# Designing a minibinder against a MarR family regulator

The target is a MarR family transcriptional regulator from Exiguobacterium.

Target sequence: MTETNTNRAREMMQSFWRVQRVLIRLMHQTAQQNDLTLPQLHGLMMLNEQGAITQKELVQRTRMPKSTLSQSLDGLVEKGLIRRDINPDNRREVVLTIDQSGKRLIEEIERQEEGTEYQLNQILSRLDEDTYHHMITAHQHIADGLNEGLTDCEGVFRHD

Starting binder sequence: MSEEAFWFYRTIWSQLRILKKILEDNGALTEEKEKYYENAFSELKEAYKNGDTEGLERVGDKYL

Folding the sequences together gives this model.
């Protein structure tokens, strides 16, 4: 019934909040231990995964304020962790590339026992295979359902 | 204000809005529940205004 449905939504959101509050703290801790801001760590991790990405695409994917991201990228370039180049095929386009030093830093971060990824891997390694797969499948189902509903309800969230 | 505070604020604000919207759509948003979310948003805005990251976390713990 209506009350039962709202209880499940609240349980789910509480579960997400419990995880997210810890993840935010751990990621901030991880960034600070490596002399990075949280946007810098996030951007470096995305570049490590992609190898190269345009600055425009990074702004779109991160949903960070453009000025905040630009300042974070400037800091990463100053540290030599990424390179910023003009696209030789389109001089209006800026391409970001992870430097070898940036890749080494991410590998070091992944091995830090107090770091986010290390701690998550330790926790997840205690789940049996079926539990892990059901969790991932359930999260995907929720994400897909919310994205479809968000598209249909976009006007509701845009009410100014 | 710190980037940590910004991320806490966005996360909590978004989840409160979603929870309130779910109640609205199911016809379960009573006057008492509406006041509950009004208080949550007010406390969240005040903590964010003050740059109070621990206060933001407490708002999330209290209302989510």
């Amino acid at each position: 019934m209506t009350e039962t449905n709202t209880n499940r939504a609240r349980e789910m959101m509480q579960s997400f909040w419990r995880v997210q509050r810890v993840l935010i703290r751990l990621m901030h801790q991880t960034a600070q231990q490596n002399d990075l801001t949280l946007p810098q760590l996030h951007g470096l991790m995305m570049l490590n995964e992609q190898g190269a990405i345009t600055q425009k695409e990074l702004v779109q994917r991160t949903r960070m304020p453009k000025s905040t991201l630009s300042q974070s990228l400037d800091g990463l370039v100053e540290k030599g962790l990424i390179r910023r180049d003009i696209n030789p095929d389109n001089r209006r386009e800026v391409v970001l590339t992870i430097d070898q030093s940036g890749k080494r830093l991410i590998e070091e971060i992944e091995r830090q026992e107090e770091g986010t990824e290390y701690q998550l891997n330790q926790i997840l390694s205690r789940l049996d295979e079926d539990t892990y797969h059901h969790m991932i499948t359930a999260h995907q189902h929720i994400a897909d359902g919310l994205n479809e509903g968000l598209t249909d309800c976009e006007g509701v969230f845009r009410h100014d | 204000m710190s980037e940590e505070a910004f991320w806490f604020y966005r996360t909590i604000w978004s989840q409160l809005r979603i929870l309130k919207k779910i109640l609205e759509d199911n016809g379960a948003l009573t006057e008492e529940k509406e006041k509950y979310y009004e208080n949550a948003f007010s406390e969240l805005k005040e903590a964010y205004k003050n740059g109070d990251t621990e206060g933001l976390e407490r708002v999330g713990d209290k209302y989510l």

All structures and outcomes here are computed predictions, not laboratory measurements.

## Step 1: R17T+L64D

How would R17T+L64D in the binder change its interaction with the target?

Result: It is predicted to weaken it. The changes remove a positive charge from helix 1 and make the last residue acidic. Neither design can be placed reliably on the target, so contacts offer no explanation. The starting design remains the parent, meaning the best design so far.

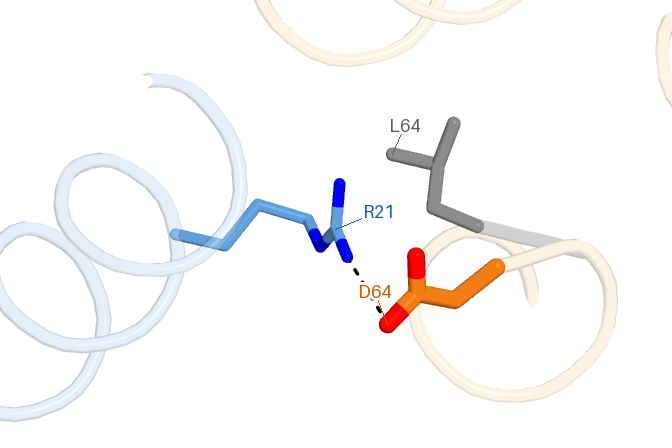
L64D near target R21, with the old binder laid onto the new pose; close-ups show the old side chain in gray, the new one in orange and target residues in blue. Here and below, any dashes link polar atoms that lie close in one sampled model; some don't hold up in repeat predictions, and the text doesn't count them.

## Step 2: A28E

Does A28E affect how the binder binds the target?

Result: It doesn't appear to in the prediction. A loop alanine becomes a charged glutamate, and the binder's placement is uncertain either way. The parent stays.

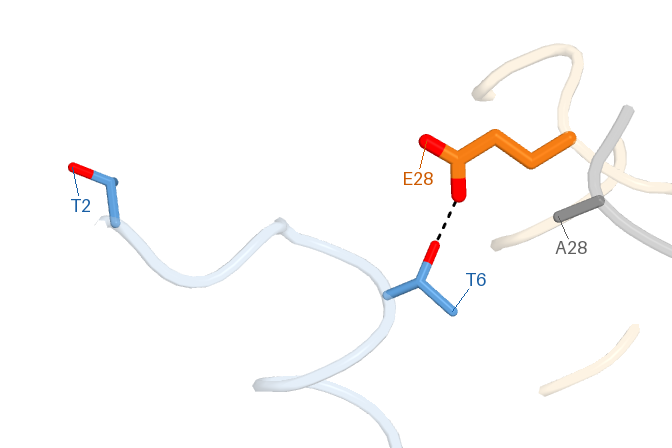
A28E with target T2 and T6.

## Step 3: E4M+E57K

Is binding lost with E4M+E57K?

Result: No, predicted binding stays about level. Two glutamates go, one for a nonpolar residue in helix 1 and one for a positive residue in helix 3. No dependable binding mode emerges, and neither change is kept.

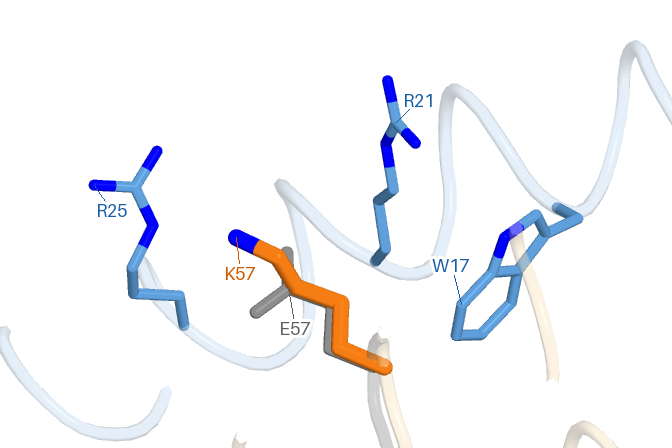
E57K with target W17, R21 and R25.

## Step 4: F8Y+L19Y+E54Y

Is the F8Y+L19Y+E54Y variant predicted to bind the target more strongly?

Result: No, it is predicted to bind more weakly. Two tyrosines enter helix 1 and a third enters helix 3. Without a trustworthy complex, the decline cannot be traced to any contact. All three are discarded.

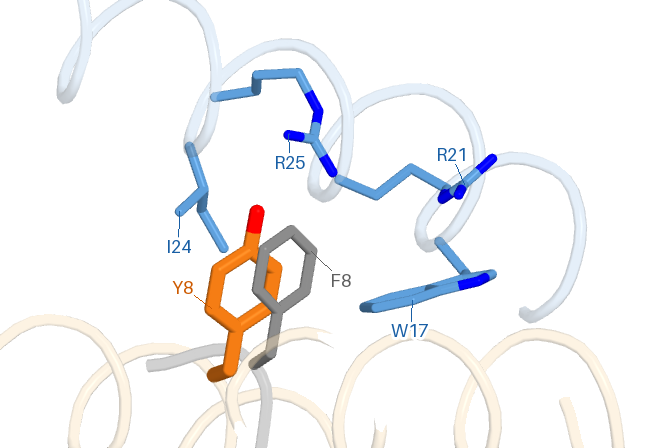
F8Y with target W17, R21, I24 and R25.

## Step 5: R10I+A28L

How would R10I+A28L change the interaction with the target?

Result: It is expected to weaken it. Both changes add hydrophobic surface, in helix 1 and in the loop, yet where the binder sits remains unresolved. The parent is unchanged.

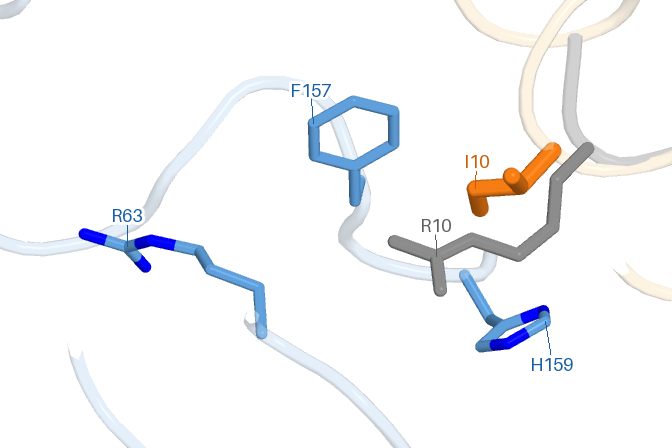
R10I with target R63, F157 and H159.

## Step 6: L19M

Does L19M affect how the binder binds the target?

Result: It isn't predicted to. A branched hydrophobic residue in helix 1 gives way to a more flexible one of similar size, without settling the binder's position. Leucine stays.

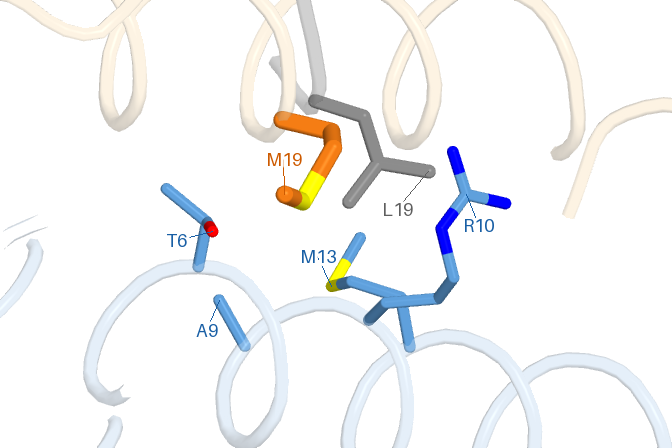
L19M with target T6, A9, R10 and M13.

## Step 7: W7Y

Is binding lost with W7Y?

Result: No, predicted binding improves, and the binder now takes a well-defined position. Its Y7, in helix 1, rests against target I24, L38 and P39 and hydrogen-bonds to target H42.

Tyrosine keeps an aromatic face for these nonpolar neighbors while offering a hydroxyl to the histidine. Tryptophan may be too bulky here, though the parent's uncertain placement prevents a direct comparison. W7Y is carried forward.

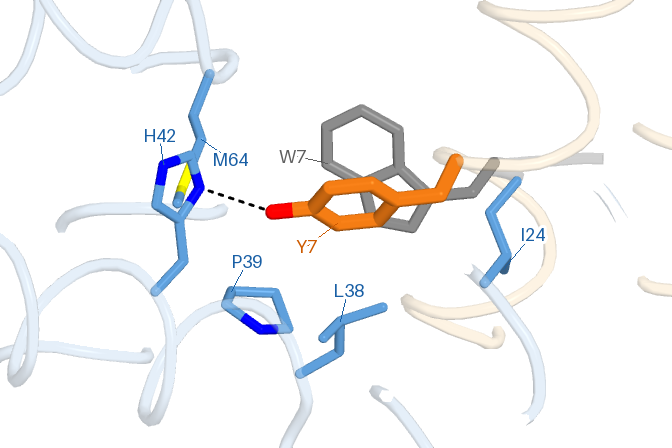
W7Y with target I24, L38, P39, H42 and M64.

## Step 8: Q15K

Is the Q15K variant predicted to bind the target more strongly?

Result: Yes, its computed binding is stronger. Binder Q15, in helix 1, touches target M13 and W17. Lysine keeps both, reaches target F16 and hydrogen-bonds to target Q20. Binder T11 also switches from packing against that glutamine to hydrogen-bonding with it.

Lysine's long carbon chain plausibly suits the hydrophobic patch while delivering its amine to a polar partner. Q15K joins the parent.

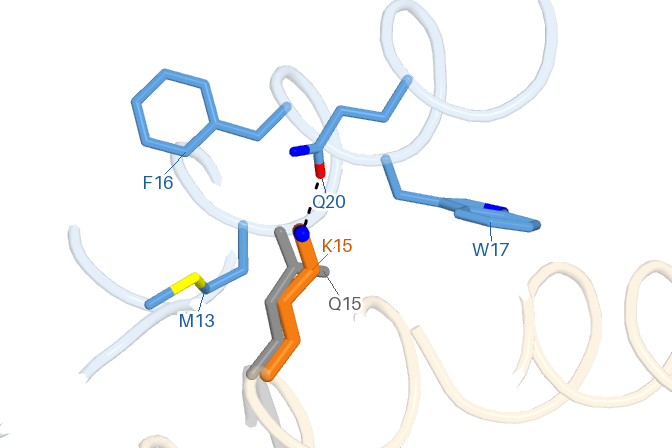
Q15K with target M13, F16, W17 and Q20.

## Step 9: E3D+E4L

How would E3D+E4L change the interaction with the target?

Result: It is predicted to strengthen it. At the start of helix 1, the shorter binder D3 keeps target P39 but lets go of target T37. Binder L4 gives up glutamate's hydrogen bond to target H28, still lies against that ring, and adds target I24. Binder Y7 loses its packing with target H42 but retains the hydrogen bond.

Nonpolar contact at position 4 may outweigh the lost bond, but neither change is tested alone. Both are kept.

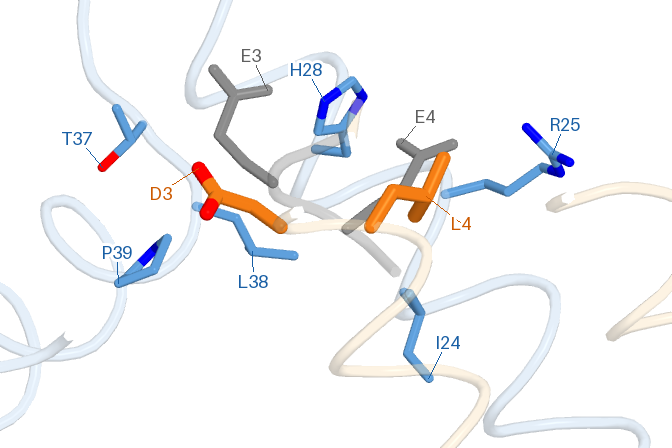
E3D+E4L with target I24, R25, H28, T37, L38 and P39.

## Step 10: S14A

Does S14A affect how the binder binds the target?

Result: It doesn't seem to in the model. Either side chain at this helix 1 position touches target F157, suggesting that the hydroxyl contributes little. A backbone hydrogen bond from binder L64 to target Q14 disappears without evident cost. The parent keeps serine.

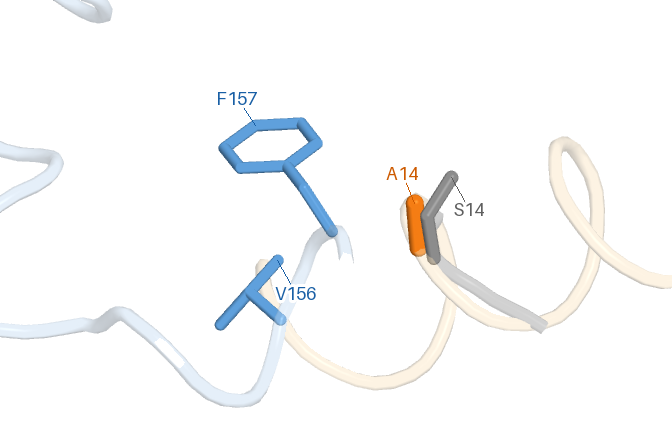
S14A with target V156 and F157.

## Step 11: T11A+I12V+A28E

Is binding lost with T11A+I12V+A28E?

Result: No, the prediction shows a gain. In helix 1, binder A11 still meets target W17 and Q20, though threonine's hydrogen bond to the latter is gone. Binder V12 holds isoleucine's contact with target W17. In the loop, binder E28 forms a hydrogen bond to target T6, where alanine has no lasting partner.

Smaller side chains may let the helix settle around the bulky tryptophan, but the three effects are not separated. A28E alone is neutral in step 2, although in a binder with no settled position. All three enter the parent.

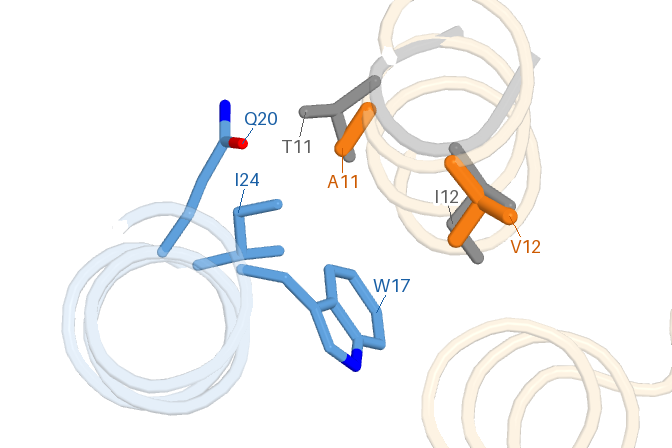
T11A+I12V with target W17, Q20 and I24.

## Step 12: K15H

Is the K15H variant predicted to bind the target more strongly?

Result: No, it is predicted to bind far more weakly. Like lysine, histidine touches target M13, F16 and W17 and hydrogen-bonds to target Q20. Elsewhere, binder I22 gains target A9, while binder E57 loses target W17.

These small shifts hardly explain so large a drop. The site may prefer lysine's reach, flexibility or charge to a rigid, mostly neutral ring. Lysine stays.

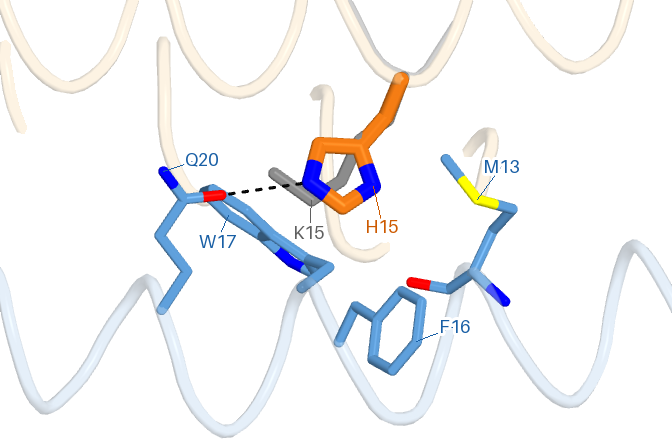
K15H with target M13, F16, W17 and Q20.

## Step 13: A11V+K15Q+T53V

How would A11V+K15Q+T53V change the interaction with the target?

Result: It is expected to weaken it. Binder V11 adds target I24 to alanine's contacts, but binder Q15 retains only target M13, losing F16, W17 and the bond to Q20. Position 53 in helix 3 merely grazes target R25 either way. Binder R10 also loses its hydrogen bond to the backbone of target R63.

Reversing step 8 is a likely cause, though valine might also crowd position 11. None of the changes is kept.

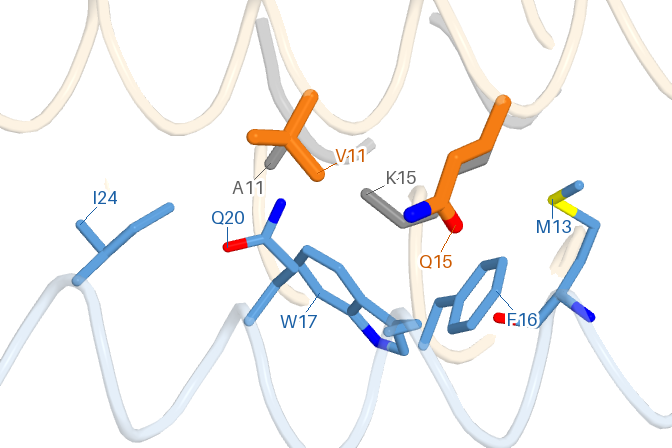
A11V+K15Q with target M13, F16, W17, Q20 and I24.

## Step 14: A11S+L19Y

Does A11S+L19Y affect how the binder binds the target?

Result: It seems to: predicted binding weakens. Binder S11 gains a hydrogen bond to target Q20 but loses target W17. Further along helix 1, binder Y19 bonds to the backbone of target T6 and keeps target A9 and R10, but loses leucine's contact with target M13.

Both changes trade hydrophobic packing for a hydrogen bond, apparently a poor exchange taken together. The parent stands.

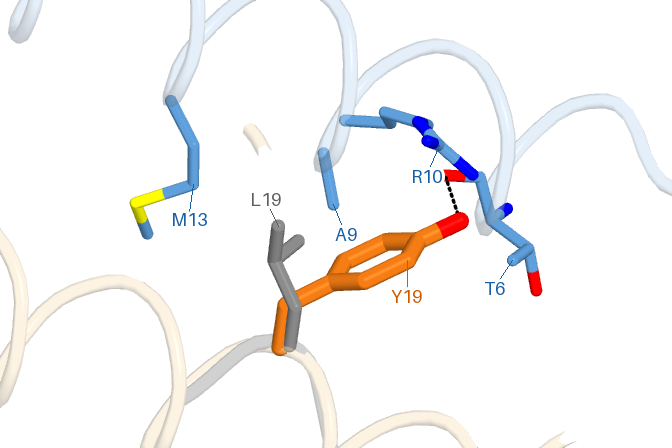
L19Y with target T6, A9, R10 and M13.

## Step 15: D3L+F8Q

Is binding lost with D3L+F8Q?

Result: Yes, computed binding declines. Binder L3 touches target T37 as well as P39. In the parent's helix 1, F8 spreads across target W17, R21, I24 and R25, whereas glutamine only brushes the last two.

Losing the ring's broad nonpolar surface is the likelier cause, although it is not isolated. Both changes are dropped.

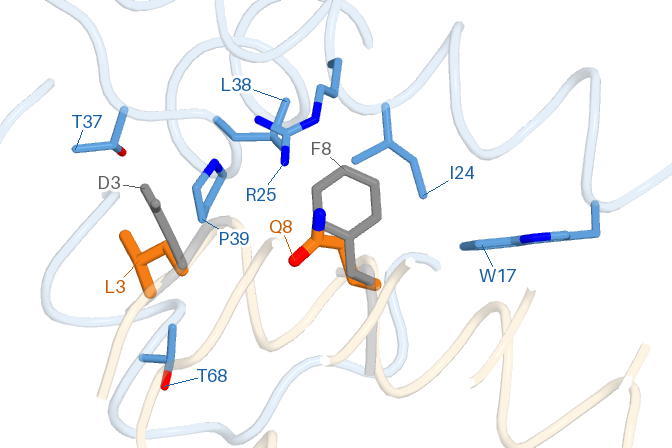
D3L+F8Q with target W17, I24, R25, T37, L38 and P39.

## Step 16: L4M+F6L+E54M

Is the L4M+F6L+E54M variant predicted to bind the target more strongly?

Result: No, its predicted binding is comparable. Binder M4 reaches target I24, R25 and H28, where leucine in this parent meets only H28. Binder L6 keeps target P65 but loses target M64, and position 54 in helix 3 gives up a glancing contact with target R25.

Binder D3, Y7 and I18 gain packing with target L38, H42 and L146, respectively, while binder E57 stops packing against target R21. Gains and losses may cancel. The parent is retained.

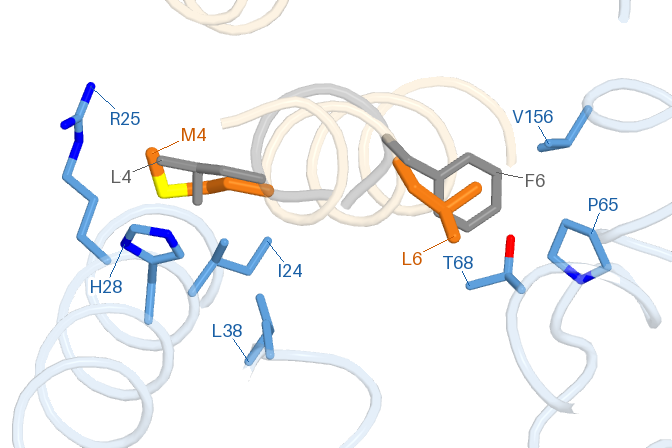
L4M+F6L with target I24, R25, H28, L38 and P65.

## Step 17: Y7D+I18P+L19K

How would Y7D+I18P+L19K change the interaction with the target?

Result: It is predicted to weaken it greatly, and the binder no longer has a reliable placement. Aspartate removes the ring that meets target I24, L38, P39 and H42. Proline, which tends to break helices, replaces an isoleucine resting on target M13. Lysine brings a charge where leucine covers target A9, R10 and M13.

Any of these could disrupt helix 1's binding face, and their shares are unknown. None is carried forward.

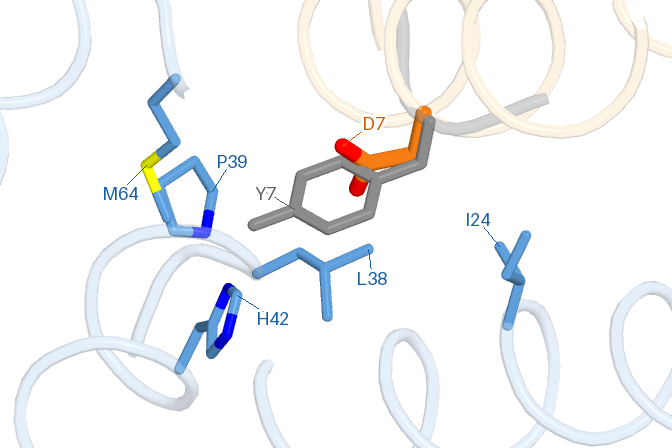
Y7D with target I24, L38, P39, H42 and M64, with the variant laid onto the parent's pose.

## Step 18: E28T

Does E28T affect how the binder binds the target?

Result: It isn't predicted to. The binder's loop loses its hydrogen bond to target T6, and threonine only skims target T2, suggesting that the bond adds little. Glutamate stays.

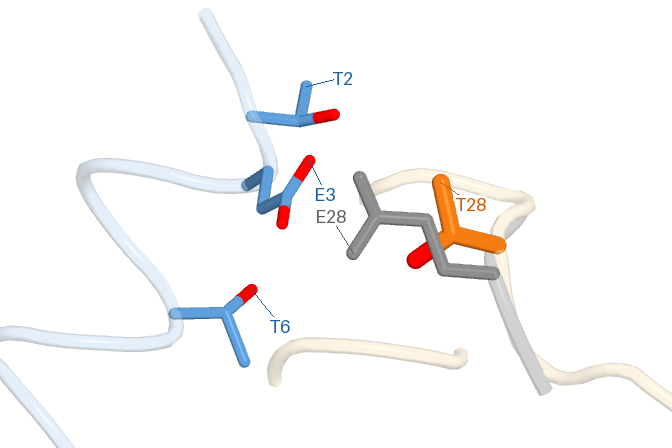
E28T with target T2, E3 and T6.

## Step 19: E28S

Is binding lost with E28S?

Result: No, modelled binding is preserved. Serine loses the bond to target T6 and finds no consistent partner. This hints that the gain in step 11 owes more to positions 11 and 12 than to the loop. The parent is unchanged.

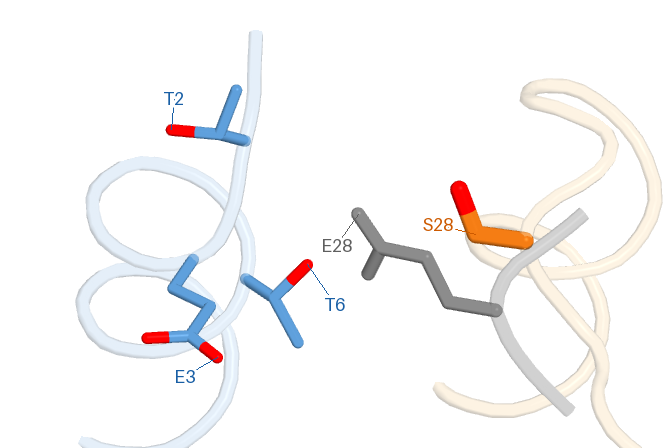
E28S with target T2, E3 and T6.

## The final design

The best design comes from step 11 and carries E3D+E4L+W7Y+T11A+I12V+Q15K+A28E. It is predicted to bind far better than the start, with a confidently modelled interface.

Final binder sequence: MSDLAFYFYRAVWSKLRILKKILEDNGELTEEKEKYYENAFSELKEAYKNGDTEGLERVGDKYL

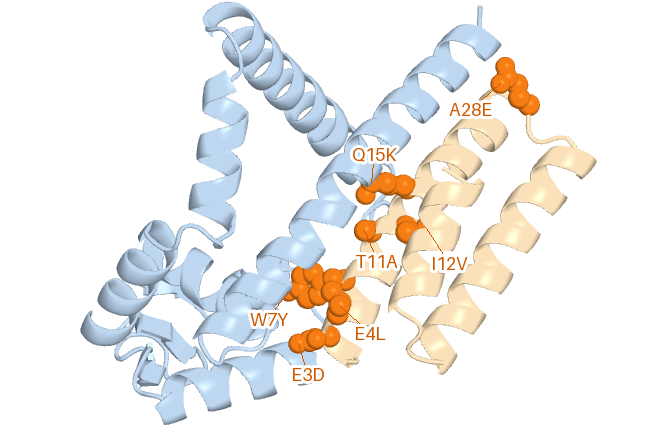
The whole final complex, with the target in pale blue, the binder in pale orange and side chains that differ from the start as orange spheres.

## What this target wants from a binder

The predictions favor a largely nonpolar face on helix 1 with a few well-placed polar tips. The clearest evidence supports tyrosine at binder position 7, against target I24, L38, P39 and H42, and lysine at 15, across target M13, F16, W17 and Q20.

Combined changes suggest phenylalanine at binder position 8, small nonpolar residues at 11 and 12 beside target W17, leucine or methionine at 4 beside target H28, and leucine at 19 beside target M13. Position 14 accepts serine or alanine, and 28 accepts glutamate, threonine or serine.

Polar contacts complete the modelled interface, though none of the following is tested alone. Binder E57 and D61 form salt bridges with target R25 and R21, respectively. Binder R10 bonds to the backbone of target T62 and R63, while binder Y36 and the backbone of binder Y63 and L64 bond to target R10.

The predictions disfavor tryptophan at binder position 7 and histidine or glutamine at 15. Less directly, they argue against proline within helix 1 and against giving up its hydrophobic contacts for polar groups, even when a new hydrogen bond results.